# Nanobody edits against a Schitoviridae homeodomain-like protein

The starting design is a nanobody (VHH) that lies across the helices of its target, a homeodomain-like protein from Schitoviridae, using its CDR loops and part of its framework.

Target: MASREETLARKKQAFFLYKQGTKAPEIAKQLGISERMAYRYIDEYELVQLRQWRTQFKEALEKADKNAPLSHFLNILRKG

Starting binder: EVQLVESGGGLVQAGGSLRLSCVASGISSDLYFAAWYRQPPGNERDWVATIFGRRTDYADSVKGRFTVSRDNAKNTLYLQMNSLEPEDTATYYCWDFPNQIWGQGTLVTVSS

Numbering is sequential along each chain and follows no antibody scheme. On the polar side of the site, binder D30 pairs with target K19, while binder Y32, R54 and R55 gather around target D43 and E46. On the hydrophobic side, binder F33, F52, W95, F97 and P98 cover a surface that includes target W53, P69, L70 and F73.

All structures and effects on binding here are computational predictions, not measurements. Each variant is built on the best design so far, called the template, and compared with it.

## 1. I51L/R54Y

According to the structural model, I51L/R54Y greatly decreases binding. In the template's CDR2, I51 has no stable target contact, whereas R54 forms a salt bridge with target D43 and lies against Y18, Y39 and I42. Losing the arginine is the likelier cause, but the variant cannot be placed reliably.

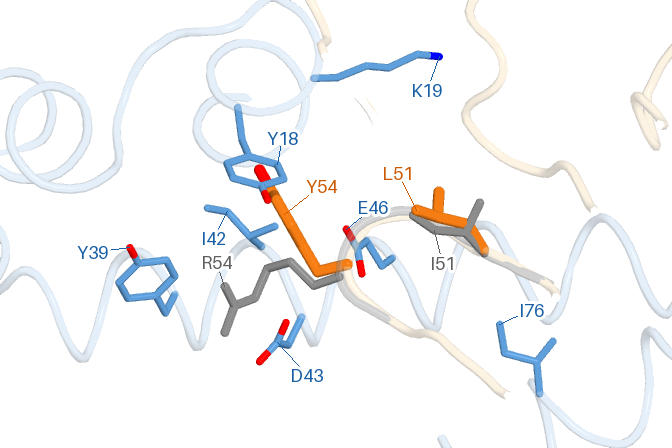
I51L/R54Y overlaid on the template's pose near target Y18, Y39 and D43, with old side chains gray, new ones orange and target residues blue. Throughout, dashed lines are the polar contacts of just the one model drawn; a bond that most other predictions lack is treated as absent in the text.

## 2. G53L/R54K

The model says G53L/R54K severely weakens the interface. Binder G53 only grazes target E46, and leucine adds bulk while restricting the backbone. Lysine keeps the charge of R54 but lacks its flat guanidinium group. Either edit could disturb CDR2, and no dependable pose emerges to tell them apart.

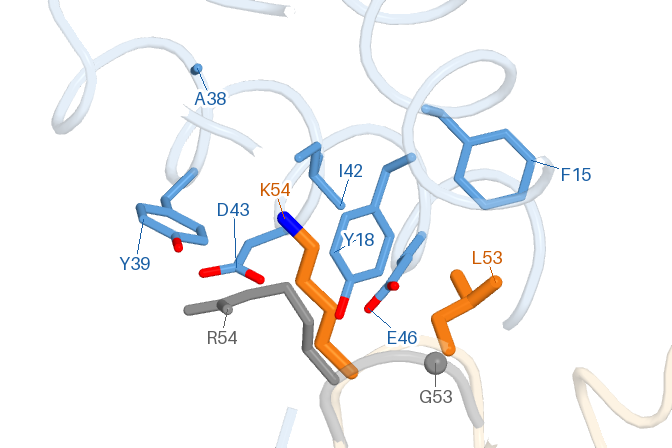
G53L/R54K overlaid on the template's pose near target Y18, D43 and E46.

## 3. R55H/P98L

When R55H/P98L enters the template, predicted binding declines. Binder R55 forms a salt bridge with target E46, hydrogen-bonds to the D43 backbone and reaches L50, I76 and G80. The shorter, mostly neutral histidine holds only E46, with a hydrogen bond in place of the bridge. In CDR3, L98 keeps target W53 and adds F57, without a net benefit.

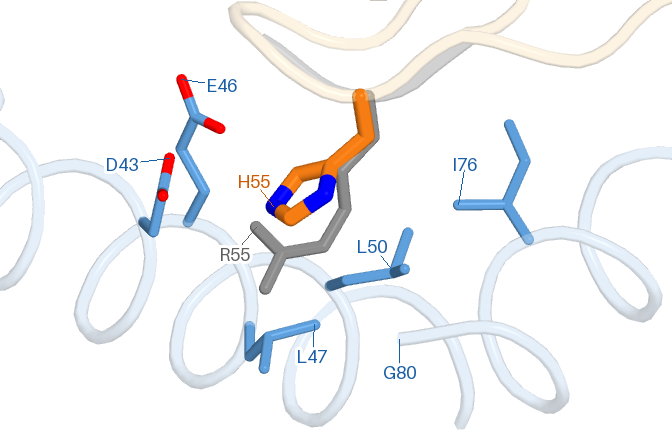
R55H beside target D43, E46 and L50.

## 4. T50Y/R54V

In the structural model, T50Y/R54V sharply decreases binding. Binder Y50 adds contact with target F73, but V54 cannot pair with target D43 and no longer reaches Y39. Binder R55 switches its salt bridge from target E46 to D43, suggesting that a disrupted charge network contributes.

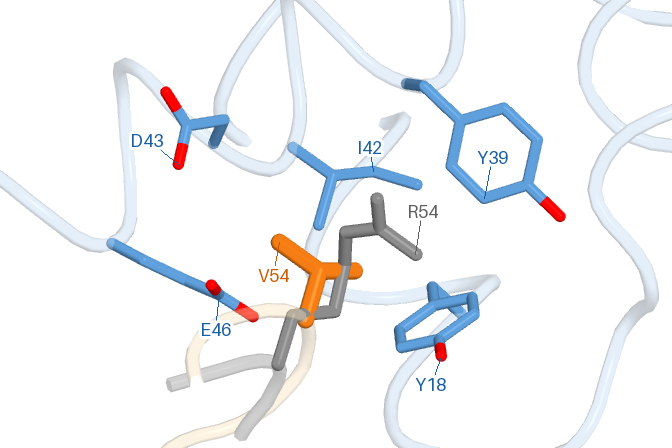
R54V among target Y18, Y39, I42 and D43.

## 5. R55P

The model finds that R55P weakens the interface. Proline merely brushes target E46, giving up the arginine's salt bridge and hydrogen bond, and binder Y37 loses its hydrogen bond to target H72. The missing charge and a stiffer loop are both plausible causes.

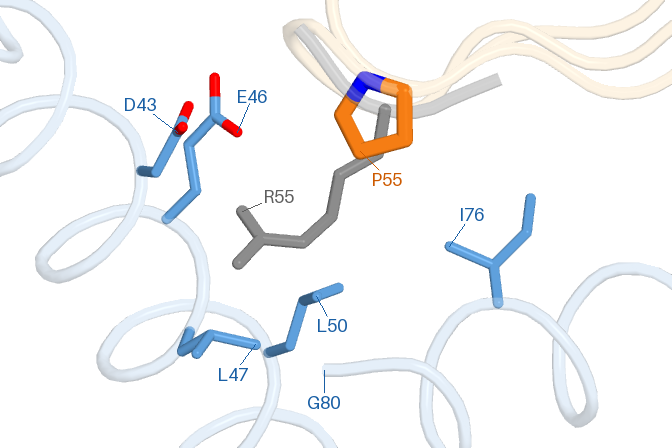
R55P near target D43, E46 and L50.

## 6. D30N/R54Y

With D30N/R54Y in the template, predicted binding falls steeply. The edits remove the binder charges that pair with target K19 and D43. Those pairs may help orient the nanobody, though the variant's pose is too uncertain to inspect.

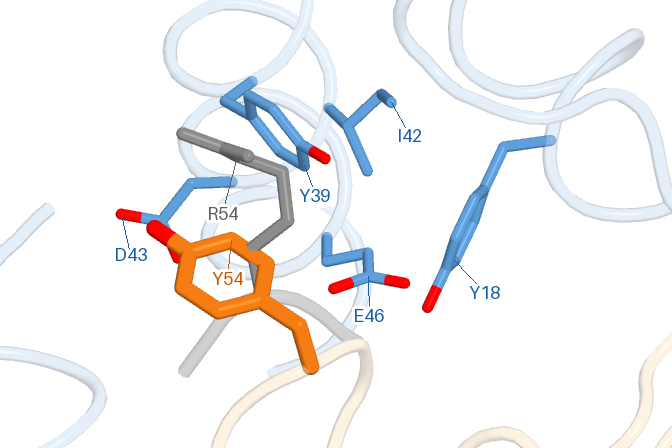
R54Y with target Y18, Y39 and D43.

## 7. Y32Q

According to the structural model, Y32Q greatly decreases binding. This CDR1 tyrosine rests against target F15, K19 and E46 and hydrogen-bonds to E46. Glutamine retains only K19, which suggests that a polar tip without the ring is a poor fit here.

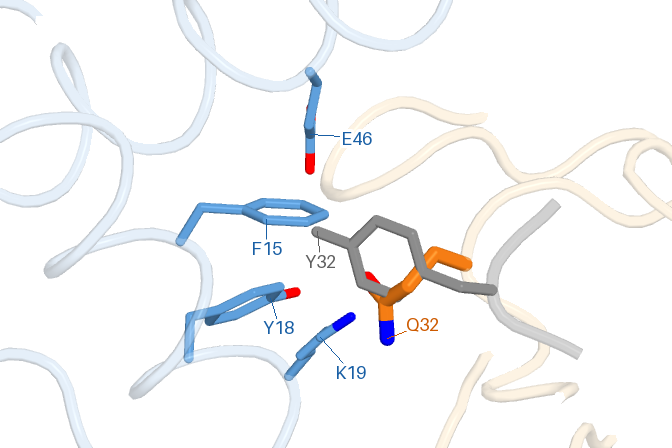
Y32Q beside target F15, K19 and E46.

## 8. F33L

The model says F33L weakens the interface. Leucine still meets target W53 and F73, but binder F52, D57 and N72 lose their packing against target Q49, K79 and Y18, respectively. The broader aromatic ring may seat the whole binder better.

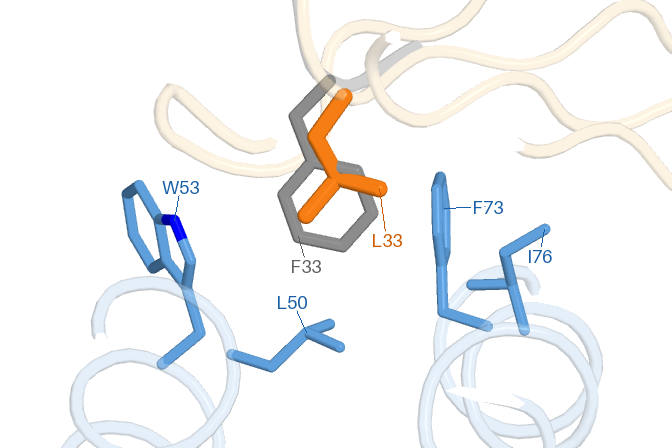
F33L facing target W53 and F73.

## 9. Y32F/R55I

When Y32F/R55I is introduced, predicted binding declines. Binder F32 stays against target F15 and K19 but has no hydroxyl for E46. Binder I55 also gives up E46, touching target F73 as the pose shifts. Both edits take polar partners from the same glutamate, a plausible shared cost.

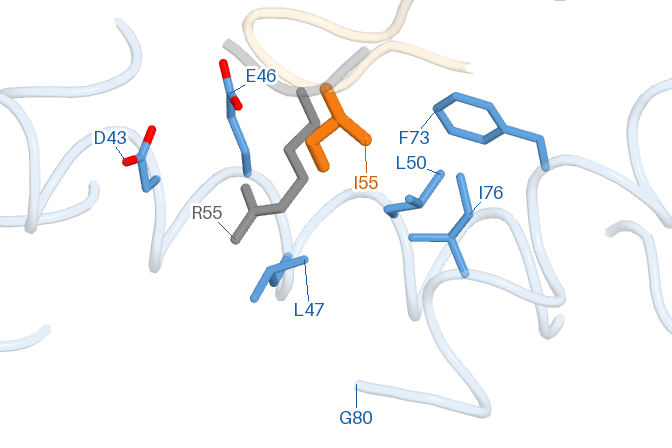
R55I with target D43, E46 and F73.

## 10. F33P/R54T

The structural model has F33P/R54T decreasing binding drastically. Proline removes the ring that meets target W53 and F73, and threonine removes the charge facing target D43. With no trustworthy pose, the loss cannot be divided between them.

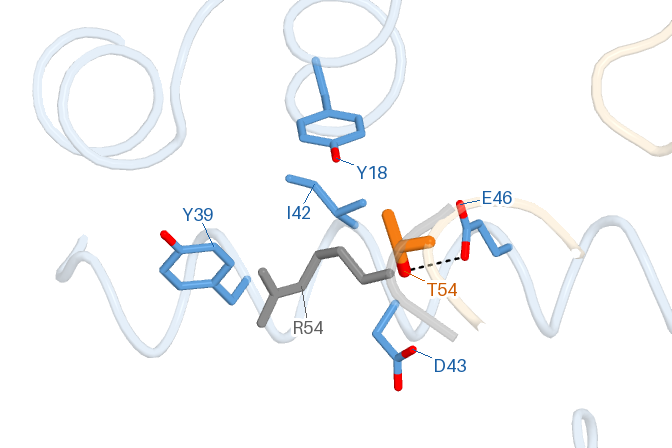
R54T near target Y18, Y39 and D43.

## 11. R55K/F97L

The model says R55K/F97L strengthens the interface. Binder F97 sits on target P69 and L70, whereas L97 lies against W53 and F73. Binder T50 and F52 also gain contact with target F73, although binder Y37 loses its hydrogen bond to target H72. K55 keeps a positive charge near target E46 but hardly contacts it.

Closer hydrophobic packing around target F73 may explain the gain, though neither edit is tested alone. Both carry forward in the new template.

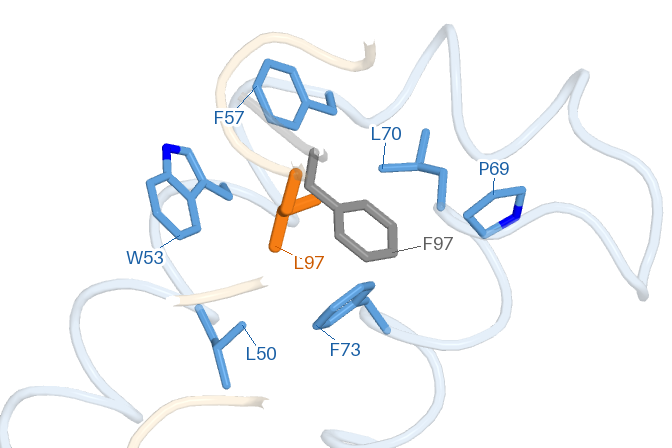
F97L among target W53, P69, L70 and F73.

## 12. D30E/Y32I

Once D30E/Y32I is added, predicted binding drops sharply. Binder E30 preserves the salt bridge with target K19. Binder I32 keeps target F15 and K19 but loses Y18 and the hydrogen bond to E46, making the missing tyrosine the likelier cause.

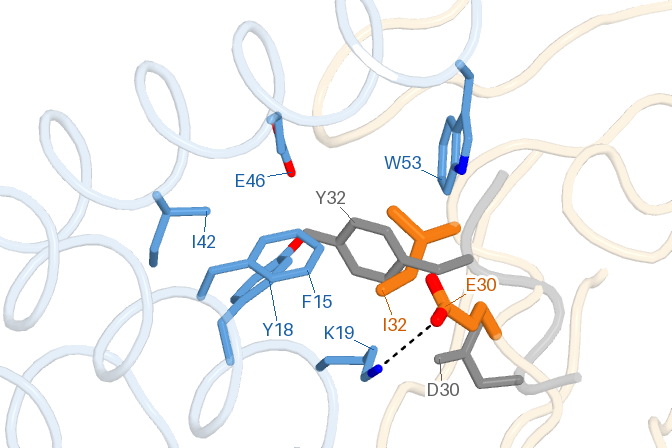
D30E/Y32I beside target F15, Y18, K19 and E46.

## 13. P98M

According to the structural model, P98M decreases binding. Methionine touches target W53 as proline does, but W53 gains contact with binder Q100 and loses binder F33. Proline's rigidity may hold CDR3 in a shape that lets F33 reach the target tryptophan.

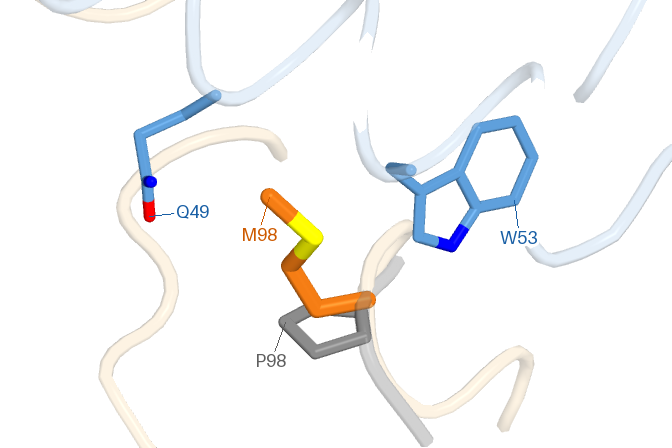
P98M near target Q49 and W53.

## 14. W95Q

The model indicates that W95Q weakens the interface. In the template, binder W95 spans target P69, L70 and F73, while glutamine makes no lasting contact. Binder T50 and F52 also leave target F73, so the large indole appears to support the surrounding hydrophobic cluster.

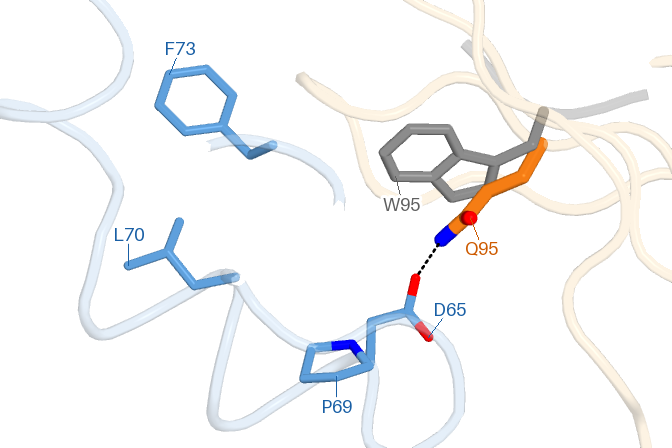
W95Q facing target P69, L70 and F73.

## 15. D30S/P98F

When D30S/P98F enters the template, predicted binding declines steeply. Serine loses the salt bridge with target K19, while phenylalanine still meets target W53. The lost charge, the lost proline constraint or both could be responsible.

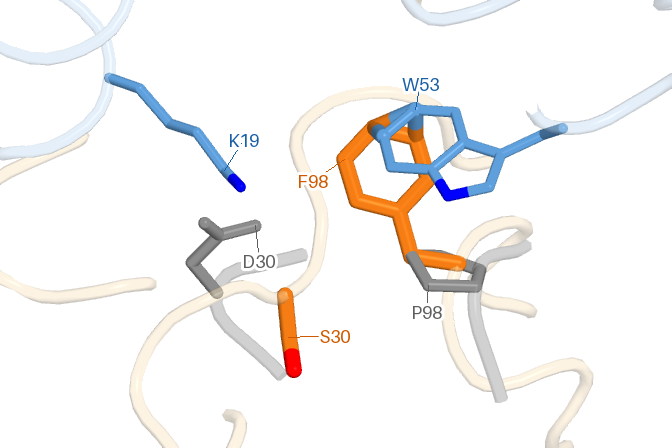
D30S/P98F with target K19 and W53.

## 16. F52N

In the structural model, F52N increases binding. Binder F52 contacts target F73 and I76, and the smaller asparagine keeps only F73. However, binder K55 now forms a salt bridge with target E46. A compact polar residue may let CDR2 settle closer to that acidic patch. F52N joins R55K/F97L in the template.

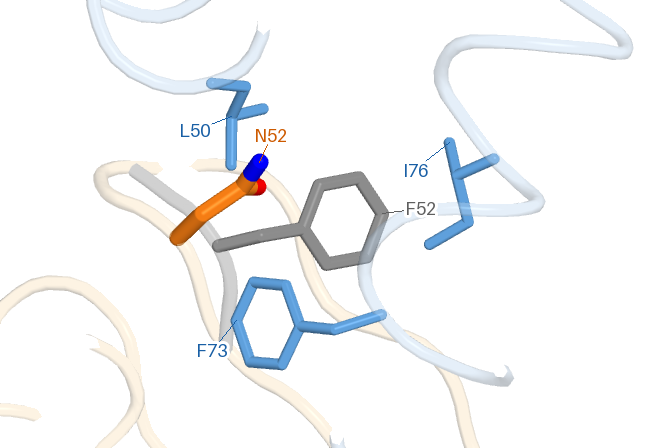
F52N beside target L50, F73 and I76.

## 17. N52R/Q100V

The model says N52R/Q100V severely weakens the interface. Binder R52 leaves target F73 and only skims E46, L50, K79 and G80. Binder position 100 trades target L70 for F57 and A60. A long, charged residue may fit poorly at 52, but the altered CDR3 contacts could matter too.

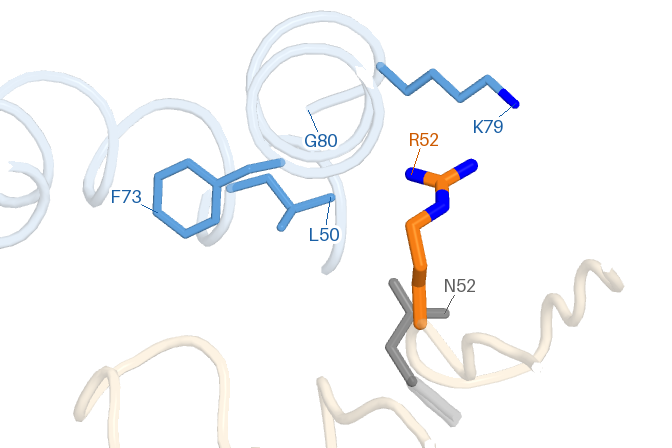
N52R near target L50, F73 and K79.

## 18. Y32F/P98G

With Y32F/P98G introduced, predicted binding falls heavily. The edits remove the hydroxyl that bonds to target E46 and the proline ring that touches target W53. Glycine may also loosen CDR3, but there is no reliable pose to check this against.

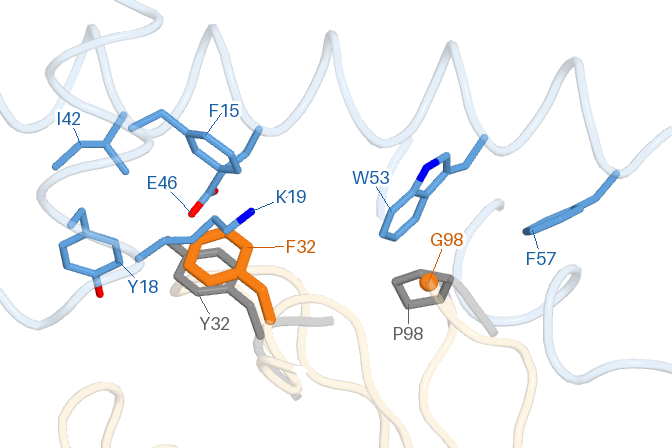
Y32F/P98G with target F15, K19, E46 and W53.

## The resulting design

The best design is variant 16, carrying F52N/R55K/F97L. Its predicted binding is far better than the starting design's, and its interface is modelled with confidence.

Final binder: EVQLVESGGGLVQAGGSLRLSCVASGISSDLYFAAWYRQPPGNERDWVATINGRKTDYADSVKGRFTVSRDNAKNTLYLQMNSLEPEDTATYYCWDLPNQIWGQGTLVTVSS

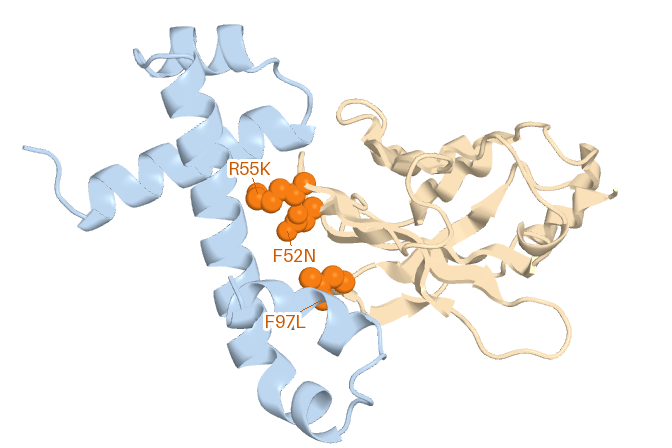
The final complex, with the target pale blue, the binder pale orange and the F52N/R55K/F97L side chains as orange spheres.

## What this target wants from a binder

On the polar side, the predictions favor complementary charges: an acid at binder position 30 for target K19, arginine at 54 for target D43 and the nearby Y18 and Y39 rings, and a positive residue at 55 for target D43 and E46. Binder position 32 does best as tyrosine, which lies along target F15, Y18 and K19 and offers E46 a hydroxyl.

On the hydrophobic side, they favor binder F33 and P98 against target W53, and binder W95 across target P69, L70 and F73. Binder L97, tested only alongside K55, links target W53 and F73. At binder position 52, asparagine is preferred to phenylalanine despite its smaller surface.

The predictions argue against replacing binder Y32 or P98, shrinking F33 or W95, or removing the charge at 55. Every variant that replaces R54, neutralizes D30 or puts arginine at 52 also fares far worse in the model, so these edits are best avoided, although each is seen only together with another edit.